Nanobody design against a Pseudomonadaceae carboxyltransferase domain-containing protein

Target sequence: RNHHNSVARDSAFEWFSDKKESKKRCTCAWEWLEKHHLRPHSRQLPISNYNELLMFFDHAALGRHEQKAMIQEIKKRWNRQQFDERNADKKQINVMLSKAVIAKLDELAKQHGLKRAQVIETLVRMEAETSAHLAST

Starting nanobody sequence: EVQLVESGGGVVQPGGSLRLSCVASRITFSSMVMAWYRQTPGNQRDWLATISSRGGTLYADSVKGRFTVSRDNAKNTVYLQMNSLRPEDTALYYCRDNFDDYWGQGTLVTVSS

Predicted starting complex, target first:
Amino acid sequence: RNHHNSVARDSAFEWFSDKKESKKRCTCAWEWLEKHHLRPHSRQLPISNYNELLMFFDHAALGRHEQKAMIQEIKKRWNRQQFDERNADKKQINVMLSKAVIAKLDELAKQHGLKRAQVIETLVRMEAETSAHLAST
Amino acid sequence: EVQLVESGGGVVQPGGSLRLSCVASRITFSSMVMAWYRQTPGNQRDWLATISSRGGTLYADSVKGRFTVSRDNAKNTVYLQMNSLRPEDTALYYCRDNFDDYWGQGTLVTVSS
């Protein structure tokens, strides 16, 4: 069931052709399809590369909006995996700080092109190394 | 062989509700991924919702929150519960076996005062 406007020419699939991440992104797609039971029962071999992904969606012949909806869900899975990987060595803490201190934190973040957490980590590492500011016991 | 038969269409006033059914003729229903589409004259079929073999669901933005797809594998049936119906929901509604490309004949839904 090939149309003149094949799946291979749809810009929605360009994300899967990324030069560095293509195989991982296609693996993410397969994992999502497996987890959600959205593959034909007869297909048991994983999608592991871009050509296999294109063949899968071409044979499925899904409506354009259905296909876009699946691709968006796969991208959400990918983004969560990337977030978890970047944050594997981190924990969240909850603290109350004065509004004045938070404002200065935001000023420092903006001045240096950093996020709040990056500013905090940098300053803590610097003080841990130098002991320049906090009164020690 | 797979036959899909939709039912439950009819005339309903705006704000009303309808429940569509699609009965499949084969014992492999529990492994099938089913979808609902609709079509107005002169237009391509528009996807509405998909339900996986184990009941996971996916919805088009235009119907999310108003339509609910469900399935009863014991009865070989998929349902589309349509709430808060509007005149623009008037269409011929089809169910589809997504990966084997079987379609029903459709059931007509008319939303008018």

The target was a carboxyltransferase domain-containing protein from Pseudomonadaceae, possibly just one domain of it, and the binder was a 113-residue nanobody (VHH). Residues are numbered sequentially along each chain, not by an antibody scheme. All structures and outcomes here came from computation, and none was measured.

The site comprised two target loops, H37 to H41 and A61 to G63, and the helices beside them. In the starting design, binder V33 in CDR1 and S52 and R54 in CDR2 gathered around target H37 and L38. From CDR3, F99 lay between that loop and target F56 and A60, while R96 reached the backbone of the second loop. Binder Y37, T50 and N98 all hydrogen-bonded to target E66, and binder W47 and L58 rested along the helix that carries it. Each candidate was made from the best design so far and compared with it.

1. The bottom line on F99→T was poorer predicted binding, and the starting design was retained. In CDR3, the phenylalanine had packed against target L38, R39, P40, F56 and A60, a largely nonpolar patch. With threonine, the binder could not be placed reliably on the target. A short, polar side chain probably could not cover the surface that the aromatic ring had occupied.

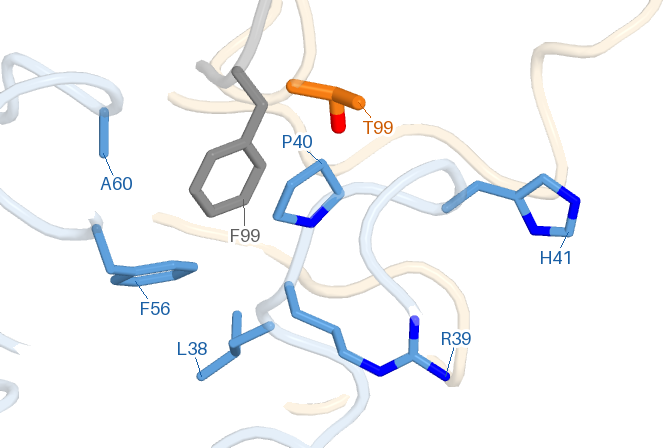
F99→T laid onto the earlier design's pose, with the old side chain in gray, the new one in orange and target residues, including L38, P40, F56 and A60, in blue. The close-ups each come from a single predicted structure, whose polar contacts are dashed; the text counts only contacts that most of the models share.

2. Versus the best design so far, F99→W was predicted to bind better, and the mutation was carried forward. Tryptophan kept the contacts with target L38, P40, F56 and A60, gave up R39 and reached L62. It also formed a hydrogen bond to the backbone of target L38. The indole likely suited this patch because it offers both a broader nonpolar face than phenylalanine and an NH that can donate a hydrogen bond.

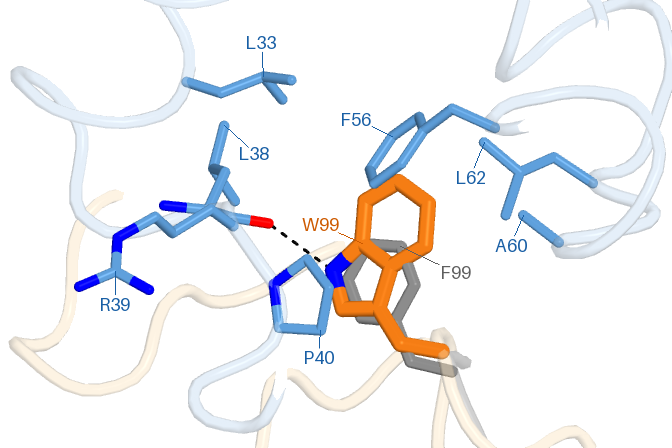
F99→W among target L33, L38, R39, P40, F56, A60 and L62.

3. With S52→D, the binder was expected to grip the target far less well, so serine stayed. This CDR2 residue had sat against target H37 and L38 and hydrogen-bonded to the backbone of H36. The aspartate candidate gave no dependable model of the complex. Aspartate is larger, is costly to bury and normally cannot donate a hydrogen bond, any of which could have mattered so close to the target loop.

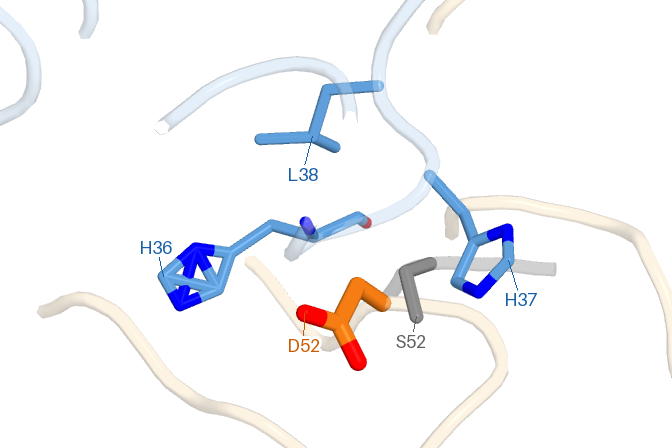
S52→D beside target H36, H37 and L38.

4. The computed binding outcome for R96→D, set against the best design so far, was a large loss, and the mutation was dropped. The CDR3 arginine had hydrogen-bonded to the backbone of target A60 and A61. No trustworthy binding arrangement emerged with aspartate. Arginine's long side chain ends in donors well suited to backbone carbonyls, and a short acid presumably lacked both the reach and the chemistry.

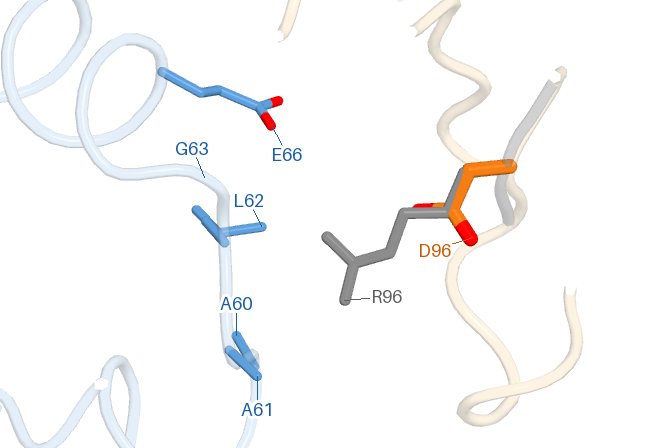
R96→D laid onto the earlier design's pose, near target A60, A61, L62, G63 and E66.

5. The N98→S candidate's affinity was estimated to be far lower than that of the best design so far, and it was set aside. Binder N98, in CDR3, had been one of the hydrogen-bond partners of target E66. With serine there, the binder's position became uncertain. Serine can also donate a hydrogen bond, but it is shorter and may not have reached the carboxylate.

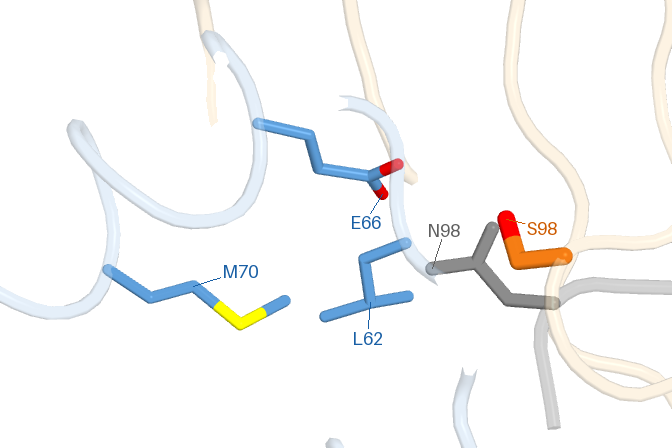
N98→S with target L62, E66 and M70.

6. For R54→L, the prediction came down to poorer binding, so arginine remained. Both side chains lay against target H37 from CDR2. Elsewhere, however, binder Y37 stopped packing against target G63, and binder R96 lost its hydrogen bond to the backbone of target A61. Keeping the local contact was therefore not enough, and the mutation may have subtly altered how the binder met the other loop.

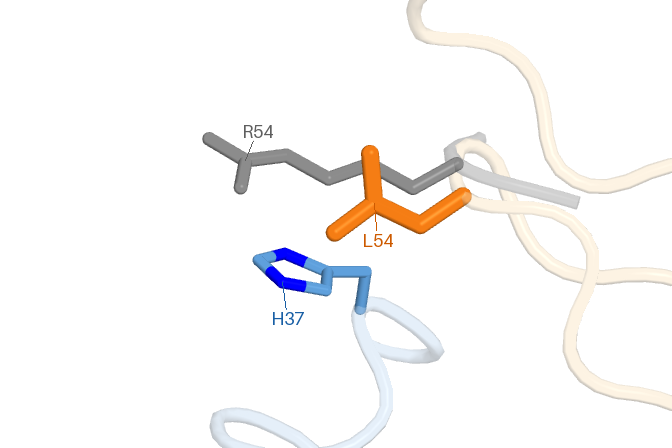
R54→L next to target H37.

7. Compared with the best design so far, R96→W bound far worse in the prediction and was not kept. Where arginine had bonded to the backbone of target A60 and A61, tryptophan left the complex without a reliable structure. Together with the aspartate result, this suggested that the position depended on arginine's flexible reach and hydrogen-bond donors, which a rigid, bulky ring could not replace.

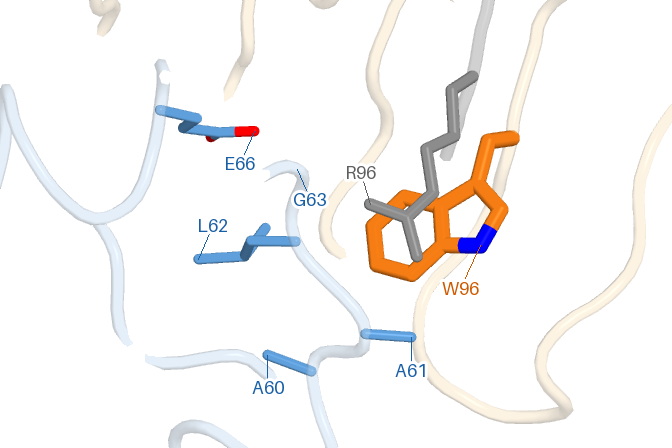
R96→W near target A60, A61, L62, G63 and E66.

8. With T57→A, the modelled grip on the target improved, and the mutation joined W99 in the best design so far. Neither threonine nor alanine at this CDR2 position touched the target consistently. The gains appeared elsewhere: binder S53 made a backbone-to-backbone hydrogen bond with target H37, and binder W99 added packing against target L33 and M70. The effect was presumably indirect, perhaps through a small resettling of CDR2, but the contacts did not reveal how.

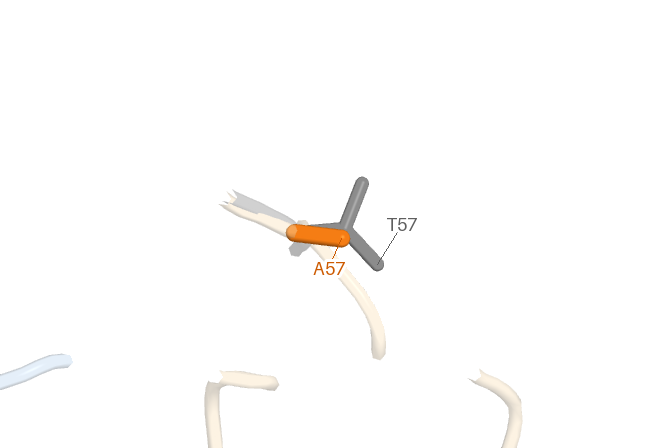
T57→A, with no target residue near enough to be drawn.

9. Relative to the best design so far, the predicted outcome for S52→T was a large loss, and serine was retained. By this stage S52 lay against target H37 and L38 without its earlier bond to H36. The threonine candidate could not be positioned with confidence. Because threonine keeps the hydroxyl and adds only a methyl group, crowding against the target loop was a plausible cause.

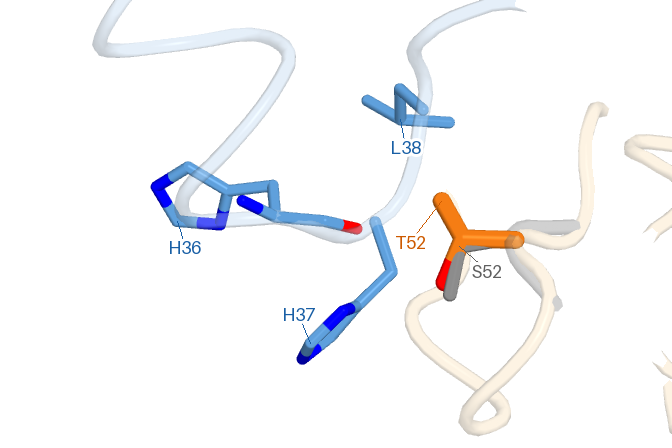
S52→T laid onto the earlier design's pose, beside target H36, H37 and L38.

10. The estimated affinity of the V33→T candidate fell far below that of the best design so far, so valine stayed. This CDR1 residue had made a nonpolar contact with target L38, and no convincing bound structure was obtained after the mutation. Threonine has nearly the shape of valine, with a hydroxyl in place of one methyl. The likely problem was thus a polar group pressed against a leucine side chain, which offers no hydrogen-bond partner.

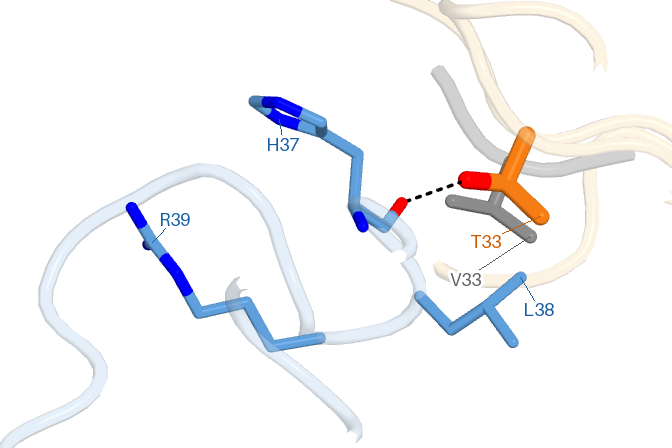
V33→T with target H37, L38 and R39.

11. The bottom line on S53→T was improved predicted binding, and it was carried forward with A57 and W99. In CDR2, serine had held target H37 through a backbone-to-backbone hydrogen bond. Threonine kept this and added a bond from its side chain to the backbone of the same residue. Its branched side chain has less freedom than serine's and may have held the hydroxyl in a useful orientation.

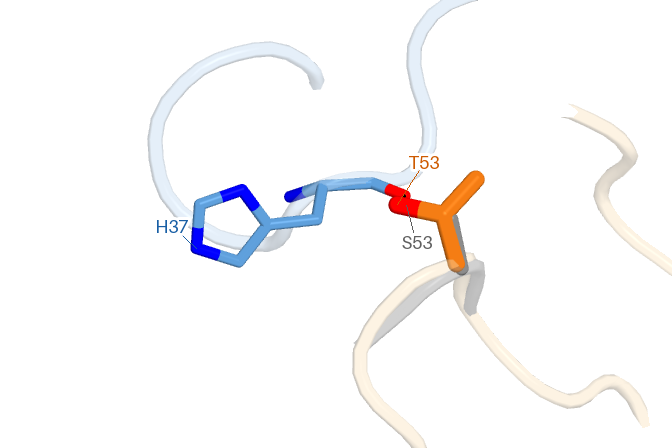
S53→T next to target H37.

12. Versus the best design so far, S31→D was predicted to bind about equally well, and it was not adopted. Serine and aspartate at this CDR1 position both rested against target H41. The added negative charge brought no new interaction, suggesting a contact that tolerated an acid without benefiting from it.

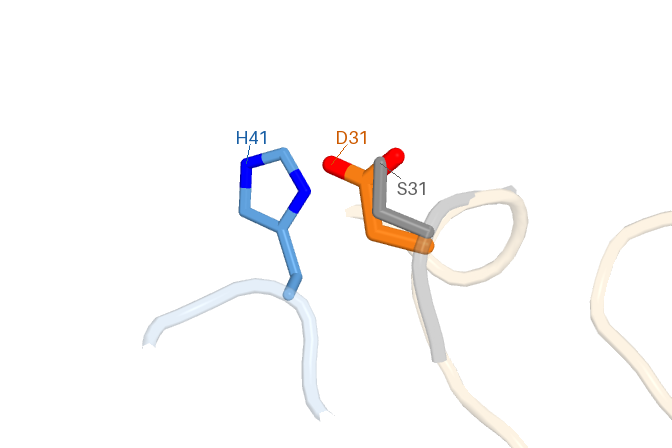
S31→D beside target H41.

13. With R54→Y, the binder's computed hold on the target weakened, and arginine again remained. Tyrosine lay against target H37 as arginine had, so the contacts did not explain the difference. Since leucine had also fared worse, arginine's charge or flexibility may have contributed something that neither neutral replacement supplied.

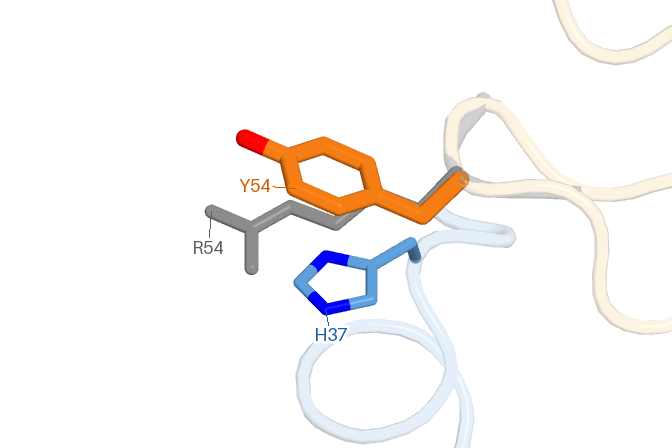
R54→Y with target H37.

14. The modelled binding outcome for L58→W was a large loss against the best design so far, and leucine was kept. This CDR2 leucine, initially against target A69, M70 and E73, had by now come to rest on target W32 and M70. Tryptophan touched the same pair, but the binder shifted on the target, and binder T53 lost its side-chain hydrogen bond to the backbone of target H37. The larger ring probably fitted only by displacing the surrounding interface.

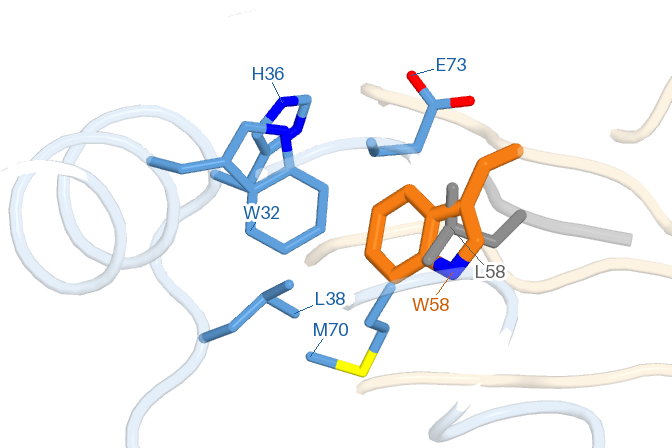
L58→W among target W32, H36, L38, M70 and E73.

15. The S52→G candidate's affinity was estimated to be much lower than that of the best design so far, and it was discarded. Serine had packed against target H37 and L38, whereas glycine only grazed them, and the neighbouring binder T53 lost its side-chain bond to target H37. Removing the side chain probably left a gap and loosened CDR2. With aspartate and threonine also disfavored, the position appeared closely matched to serine.

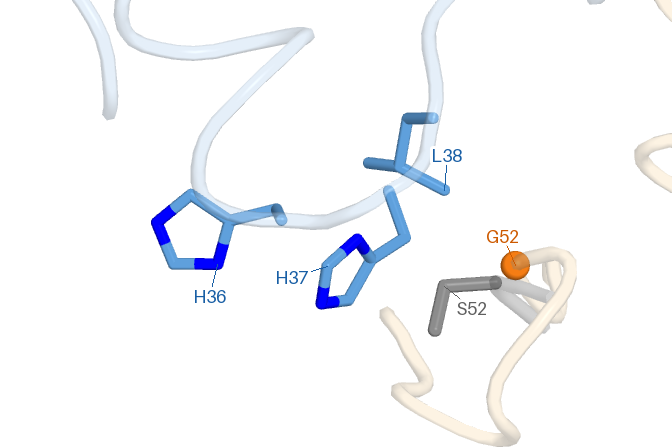
S52→G beside target H36, H37 and L38.

The best design overall was candidate 11, which combined S53→T, T57→A and F99→W. It was predicted to bind far better than the starting nanobody, and its interface was modelled with confidence.

Final nanobody sequence: EVQLVESGGGVVQPGGSLRLSCVASRITFSSMVMAWYRQTPGNQRDWLATISTRGGALYADSVKGRFTVSRDNAKNTVYLQMNSLRPEDTALYYCRDNWDDYWGQGTLVTVSS

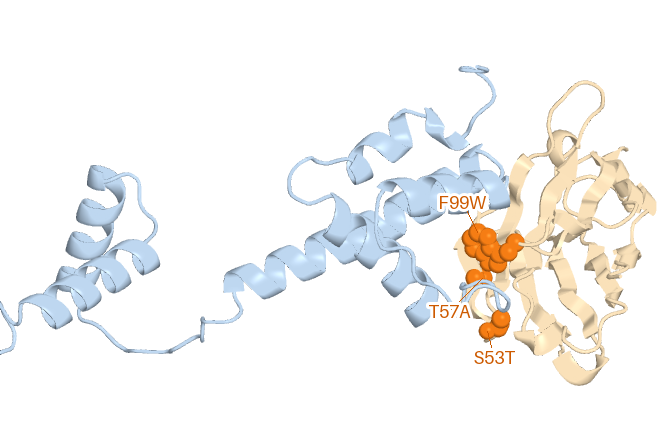
The whole final complex, with the target in pale blue, the binder in pale orange and the side chains from S53→T, T57→A and F99→W as orange spheres.

For this target, the predictions favored a large aromatic side chain at binder position 99. Tryptophan was the best of those tried, covering target L33, P40, F56, A60, L62 and M70 while bonding to the backbone of L38. Around target H37 and L38, they favored a close fit from the binder: nonpolar valine at 33, small serine at 52, hydrogen-bonding threonine at 53 and arginine at 54. Alanine was preferred to threonine at 57, despite making no steady contact.

Across the rest of the site, the predictions favored donors with enough reach, namely binder R96 for the backbone of target A60 and binder N98 for target E66, along with a moderately sized leucine at 58 against target W32 and M70. Binder Y37, W47 and T50 also supported the interface around target E66, although they were never varied. The changes to avoid, by these predictions, were threonine at the nonpolar positions 33 and 99, enlarging or removing the side chain at 52, extra bulk at 58, shortening 98, and trading away the arginine at 54 or 96.